Engineer: The target is NirD, the small subunit of nitrite reductase from Gammaproteobacteria. Its site spans several strands and adjoining loops.

Target sequence: MNSAALHLVAVTTPWQVVCRLTDIAPDTGVCAWHKGEQVALFRLGHSEQVFAISNYDPVGGANVLSRGIVGSIGERLVVASPLYKQHYDLQTGECLEDDSVTLKVWPVRVEQGDILLG

Starting minibinder, 68 residues: MITKEELRKILRKNQINGYTKEILEEVVEASEKGLSKKESLELLIEILSEKMGYDEEELKEIFKEDLQ

Backbone model:
């Protein structure tokens, strides 16, 4: 067993597997734990495009964004808060209605059916 | 010069999800000071690696067609 090579690969990749792509139904979100925080993960259609934003809706004061409705406004992909009319950019966390509000976002990718967060 | 909209399009095309608007603003500001499109994308890669933890060599491979 080449323990050093396996260890090196783990050290040089900041990514942590959090779930499988198939755990997320098309155009829906799920909530995951990552580094002690609730992260809302969204899948775009049947694709491998996945997004990771905070599950906490600061306007509504609750951890609900994974239950929001995925959509688009112009060329921006968004989630609509289930509590209020706010739309959050899935890539940047920006609130489209209030530029003073921005959600935390995480780098996210899909590798061989696993969803990884950085 | 490159715009925020062009950066968003390139990032989305290459499935880079999870970055801040401040990163886009920093690259645009530098581009307005005279960077080529290629130089602006190279700067984007550096800042994504520094501020979001992306692996710089992976990003260079991902963006290689846009850097040509």
């Amino acid at each position: 067993m080449n323990s050093a090579a396996l260890h090196l690969v783990a050290v040089t990749t900041p990514w942590q597997v959090v779930c499988r792509l198939t755990d997320i139904a098309p155009d829906t979100g799920v909530c995951a734990w990552h580094k002690g925080e609730q992260v809302a993960l969204f899948r775009l259609g049947h694709s491998e495009q996945v997004f990771a934003i905070s599950n906490y809706d600061p306007v509504g004061g609750a951890n609900v964004l994974s239950r929001g409705i995925v959509g688009s406004i112009g060329e921006r992909l968004v989630v609509a808060s289930p509590l209020y009319k706010q739309h959050y950019d899935l890539q940047t966390g920006e609130c489209l209605e209030d530029d003073s509000v921005t959600l935390k976002v995480w780098p996210v990718r899909v590798e061989q059916g696993d969803i990884l967060l950085g | 010069m490159i715009t925020k909209e062009e950066l968003r399009k390139i990032l989305r095309k290459n499935q880079i999800n999870g970055y801040t608007k401040e990163i886009l603003e920093e690259v645009v500001e530098a581009s307005e000071k005279g960077l080529s499109k290629k130089e602006s994308l190279e700067l984007l890669i550096e800042i994504l690696s520094e501020k979001m933890g992306y692996d710089e060599e992976e990003l260079k491979e991902i963006f290689k067609e846009d850097l040509q």

Analyst: All structures and binding outcomes here are computed, not measured.

Engineer: Binder Glu5 sits near the like-charged target Glu75. Binder Tyr19, in a loop, lies against target Gln91 and Thr92, and binder Lys21 meets target Glu94. How does affinity respond to E5R, Y19S and K21L?

Analyst: Predicted affinity falls sharply, with no reliable placement of the binder. Losing the tyrosine ring may matter, but the three changes can't be separated.

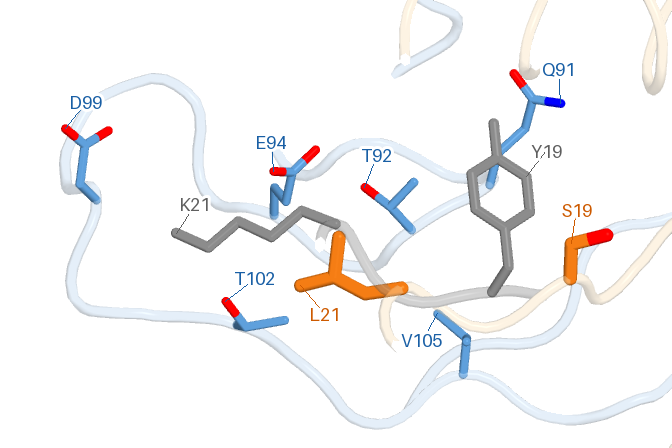
K21L and Y19S near target Gln91, Thr92 and Glu94, with old side chains gray, new ones orange and target residues blue. In every panel, a dashed line is a polar contact in that particular model; only those that persist from model to model count as bonds in the text.

Engineer: Binder Leu11 grazes target Gln91, binder Arg12 touches target Leu77 and Glu75's backbone, and binder Tyr54 rests on target Trp15 and Pro107. Is a variant with L11H, R12F and Y54I worse than the running best?

Analyst: Yes, it is predicted to be far worse. Its position is uncertain, and no single change can be blamed.

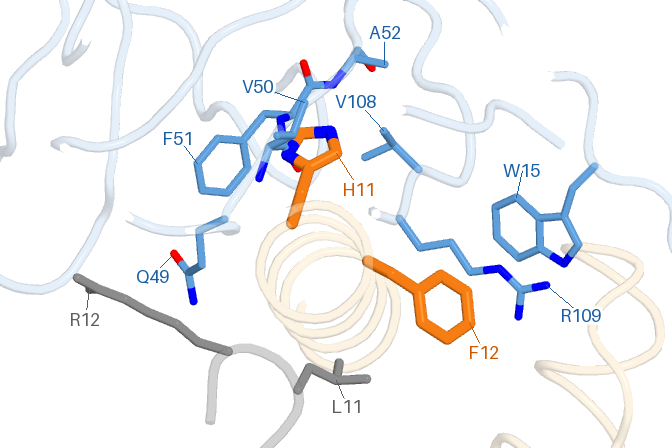
R12F and L11H overlaid on the earlier pose, with target Gln49 and Phe51.

Engineer: Binder Tyr19 also shares a backbone hydrogen bond with target Gln91. Is Y19F, which removes only the hydroxyl, an upgrade?

Analyst: No, it's a predicted downgrade. Phenylalanine keeps the same contacts, and binder Arg8 gains a salt bridge to target Glu94, so the contacts don't explain it.

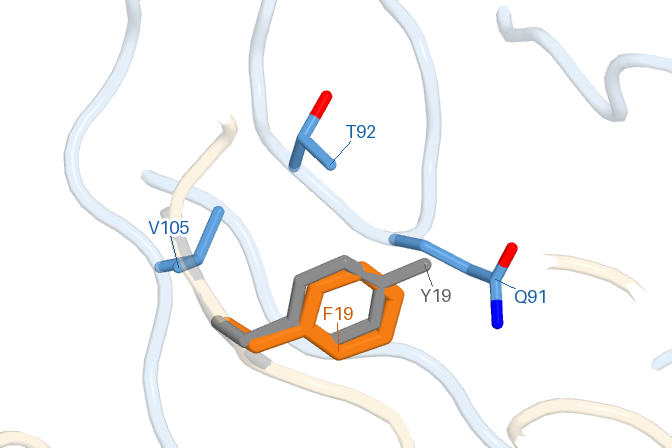
Y19F beside target Gln91 and Thr92.

Engineer: Arg8, in the binder's first helix, sits near the positive target Arg76. Would R8K help or hurt?

Analyst: Hurt, in the prediction. Lysine forms a salt bridge with target Asp89, and two hydrogen bonds appear elsewhere. However, binder Arg12 loses its bond to target Glu75, and binder Asn17 and Gly18 lose theirs to target Gln91, which may outweigh the gains.

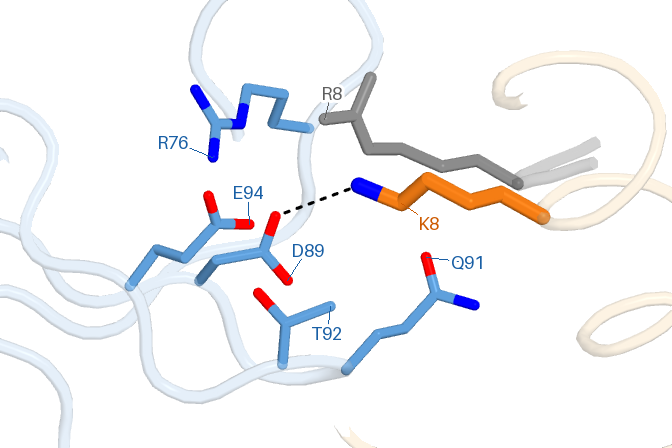
R8K near target Arg76 and Asp89.

Engineer: Binder loop residue Gln15 lies against target Gln49. If we make Q15K with R12M and Y19H, which alter contacts at target Leu77 and Gln91, do we lose affinity?

Analyst: Yes, predicted affinity falls steeply. No dependable complex emerges, and any of the three could be responsible.

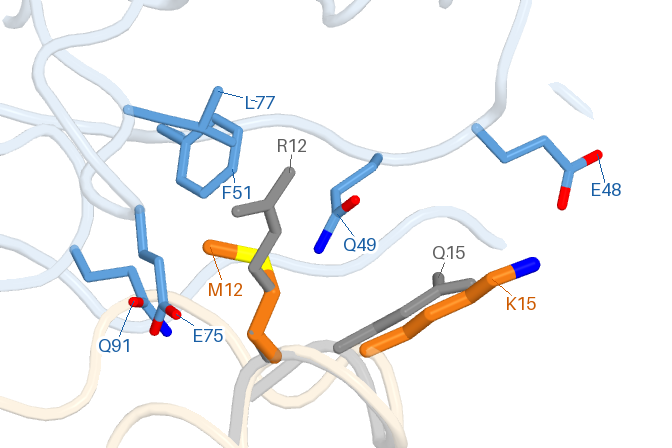
R12M and Q15K near target Gln49, Glu75 and Leu77.

Engineer: Does Y19Q, replacing the ring against target Gln91 and Thr92, disrupt association?

Analyst: Yes, modelled association is badly disrupted, leaving the pose unresolved. A flexible amide probably can't supply the ring's broad packing surface.

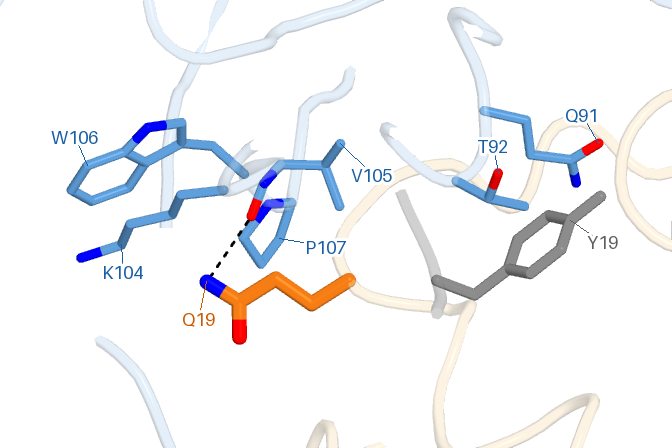
Y19Q with target Gln91, Thr92 and Val105.

Engineer: Binder Gly53, in a loop, has no lasting target contact. What does G53S do to affinity?

Analyst: Predicted affinity falls, although serine now touches target Gly118. Perhaps the loop needs glycine's backbone freedom.

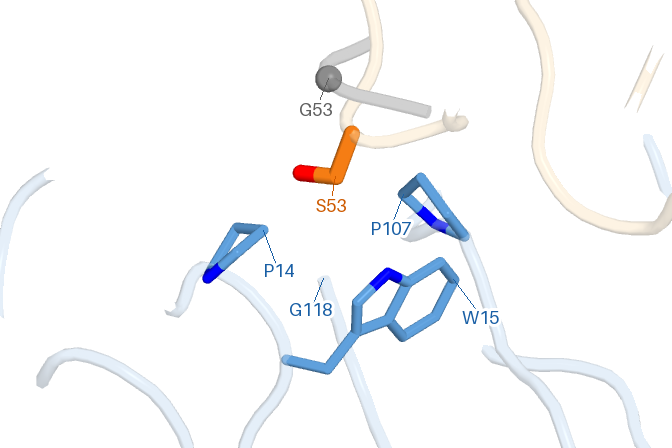
G53S near target Trp15, Pro107 and Gly118.

Engineer: Q15L puts leucine where glutamine meets target Gln49. Is that variant worse at binding?

Analyst: No, it is predicted to be better, and becomes the running best. Leucine keeps the contact, while new hydrogen bonds join binder Asn17 to target Gln49 and binder Tyr19 to target Gln91. The nonpolar side chain may seat the loop so that its neighbors bond better.

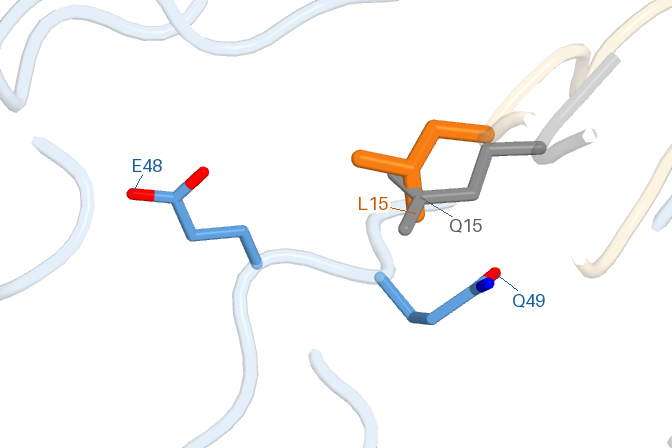
Q15L beside target Glu48 and Gln49.

Engineer: With Q15L carried forward, is R8N, removing the charge near target Arg76, an upgrade?

Analyst: No, it's a large predicted downgrade, without a trustworthy pose. Lysine also fared worse, so arginine may offer something the contacts don't reveal.

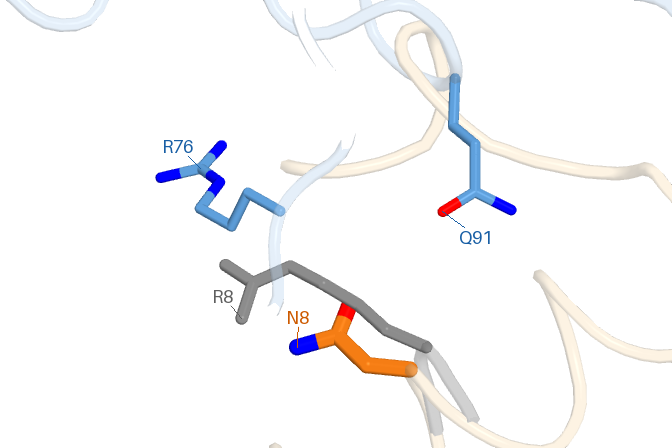
R8N overlaid on the earlier pose, near target Arg76 and Gln91.

Engineer: Binder Arg8 neighbors target Arg76, binder Lys9 forms a salt bridge with target Glu75, and binder Glu56, in helix four, has no stable contact. Would R8F, K9L and E56V help or hurt?

Analyst: They are predicted to hurt greatly, leaving the docking uncertain. Removing the salt bridge could contribute, as could losing Arg8.

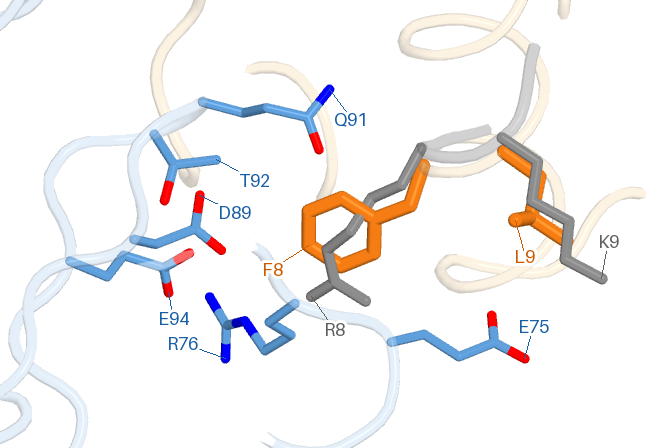
R8F and K9L near target Glu75 and Arg76.

Engineer: Binder Tyr19 now bonds to target Gln91 through both side chain and backbone. If we make Y19F here, do we lose affinity?

Analyst: Yes, computed affinity drops sharply. The ring still lies against target Gln91 and Thr92, but both hydrogen bonds disappear, which plausibly contributes in this background.

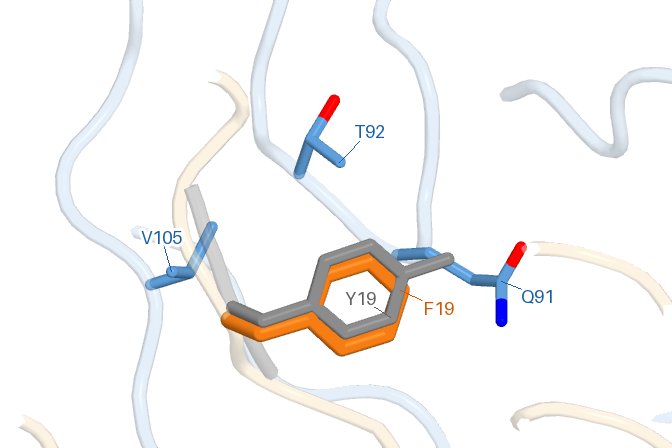
Y19F with target Gln91, Thr92 and Val105.

Engineer: Binder Arg12 touches target Leu77 and Gln49, binder Met52 in helix three meets target Pro107, and binder Asp55 brushes target Thr12. Do R12Y, M52L and D55S disrupt association?

Analyst: Yes, severely in the prediction, with no settled pose. Reshaping two packing residues may spoil the fit, though neither change is isolated.

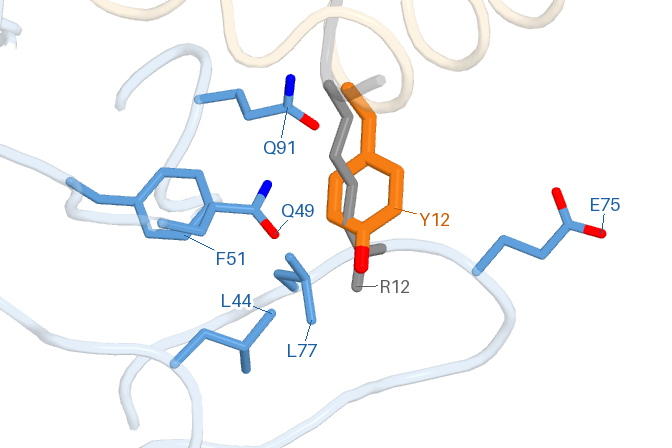
R12Y near target Gln49, Phe51 and Leu77.

Engineer: Binder Leu15 rests on target Gln49, while Glu46 and Lys51, in the binder's third helix, lack steady contacts. How does affinity respond to L15K, E46W and K51V?

Analyst: Predicted affinity plunges, and the binder can't be placed reliably. Giving up the helpful leucine is one possible cause.

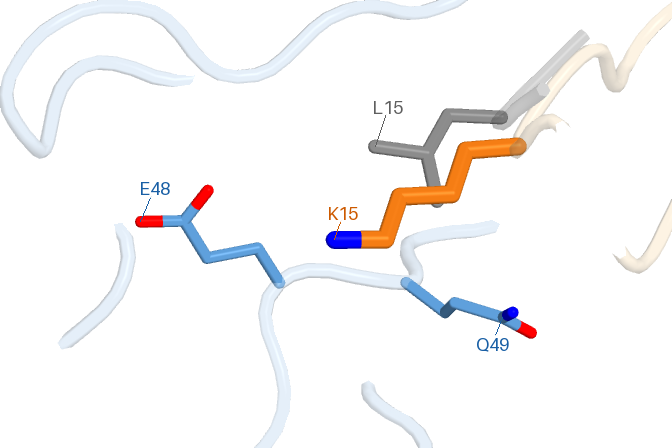
L15K beside target Glu48 and Gln49.

Engineer: Y54S shrinks the binder loop residue lying against target Trp15 and Pro107. Is this variant worse?

Analyst: Yes, its modelled binding is far worse, with no clear pose. Tryptophan and proline both pack well against aromatic rings, and serine is probably too small and polar to substitute.

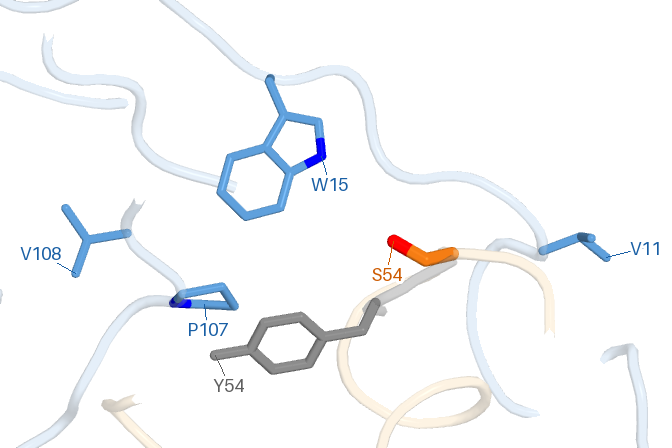
Y54S overlaid on the earlier pose, near target Trp15 and Pro107.

Engineer: Y54F keeps a ring there. Is it an upgrade alongside L11S, at the glancing contact with target Gln91, and K51T, which has no regular partner?

Analyst: No, it's a major predicted downgrade, and the arrangement is uncertain. The hydroxyl might matter, or binder Leu11 might support the fold; this variant can't tell us.

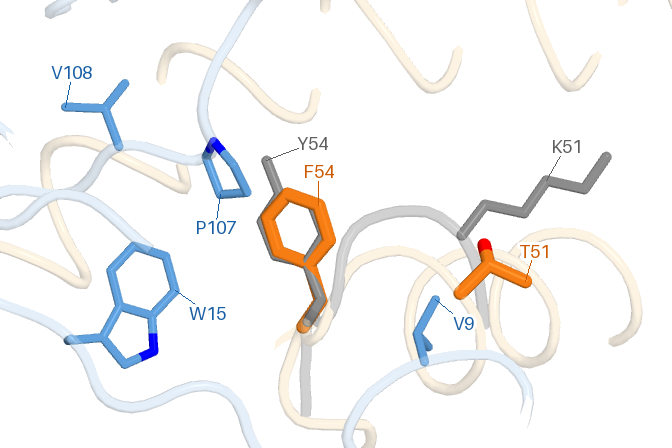
Y54F and K51T overlaid on the earlier pose, with target Trp15 and Pro107.

Engineer: Binder Tyr19 bonds to target Gln91. Binder Lys21, in helix two, touches target Glu94 and bonds to Asp99's backbone, while binder Leu43, in helix three, has no persistent contact. Would Y19F, K21P and L43K help or hurt?

Analyst: Help, by prediction, so all three join the running best. Binder Phe19 keeps its packing and backbone bond but loses the side-chain bond. Binder Pro21 nestles against target Thr92, Glu94 and Thr102, and binder Lys43 gains no steady contact. Since Y19F alone hurts, the other changes presumably compensate, perhaps through proline's rigidity and wider contact.

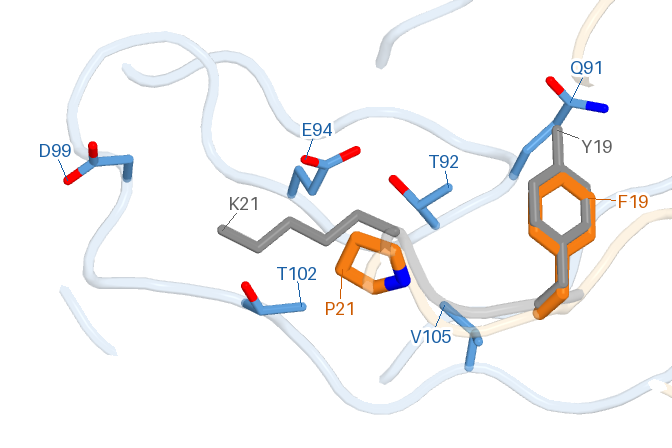
Y19F and K21P near target Gln91, Thr92, Glu94 and Thr102.

Engineer: Binder Arg12 still leans on target Leu77, with its backbone bonded to target Gln49. If we make R12L, do we lose affinity?

Analyst: Yes, predicted affinity falls. Leucine keeps those contacts and adds packing against target Gln49, Phe51 and Gln91, but binder Asn17 loses its bond to target Gln91. The extra packing may unsettle the neighboring loop.

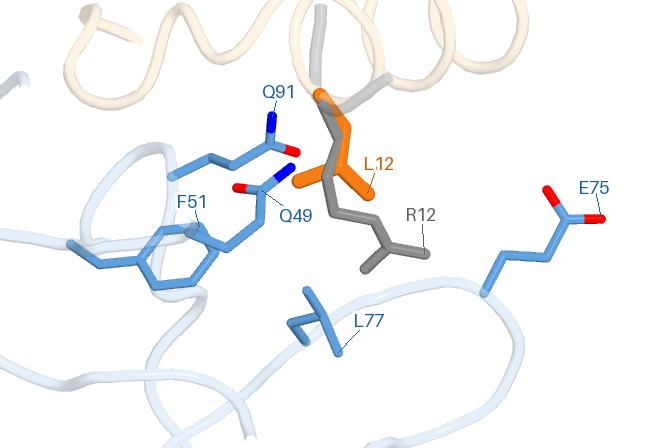
R12L among target Gln49, Phe51, Leu77 and Gln91.

Engineer: Does R12K, keeping the positive charge beside target Leu77, disrupt association?

Analyst: Yes, predicted association is strongly disrupted, with no credible pose. Charge alone seems insufficient, and arginine's length or flat guanidinium group may matter.

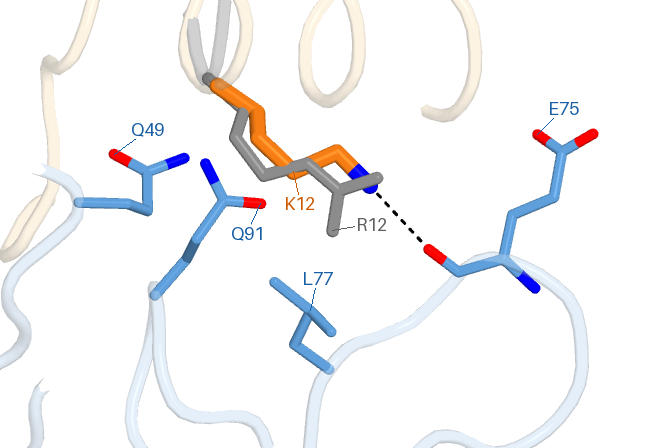
R12K near target Gln49, Glu75 and Leu77.

Engineer: Which design is best overall?

Analyst: The one carrying Q15L, Y19F, K21P and L43K. It has a confidently modelled interface and is predicted to bind far better than the start.

Final sequence: MITKEELRKILRKNLINGFTPEILEEVVEASEKGLSKKESLEKLIEILSEKMGYDEEELKEIFKEDLQ

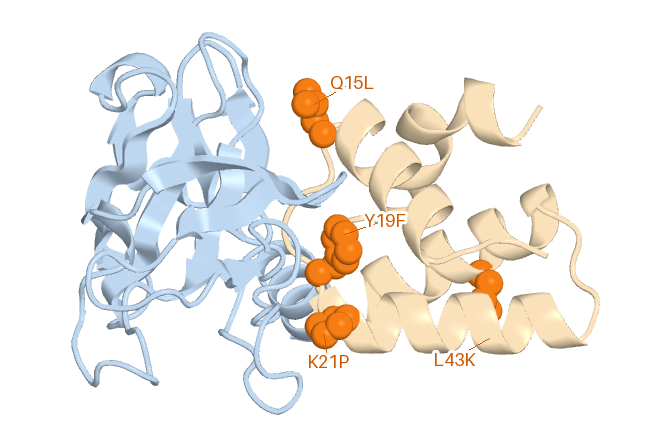
The final complex, with the target pale blue, the binder pale orange and changed side chains as orange spheres.

Engineer: What does this target want from a binder?

Analyst: The predictions favor a hydrogen-bonded loop with packing on either side. Binder Asn17 bonds to target Gln49 and Gln91 and the backbones of Val50 and Val108, while binder Gly18 and Phe19 pair backbones with target Gln91. Around these, the binder does best with leucine at 15 and an aromatic ring at 19, where phenylalanine wins only alongside Pro21 and Lys43.

Binder Met52 and Tyr54 cover target Pro107, with the tyrosine also reaching target Trp15. Binder Lys9 and Glu58 form salt bridges with target Glu75 and Arg109, respectively. The predictions also favor keeping binder Arg8, Arg12 and Gly53. They argue against trading the rings at 19 and 54 for smaller polar side chains, or treating lysine as interchangeable with either arginine.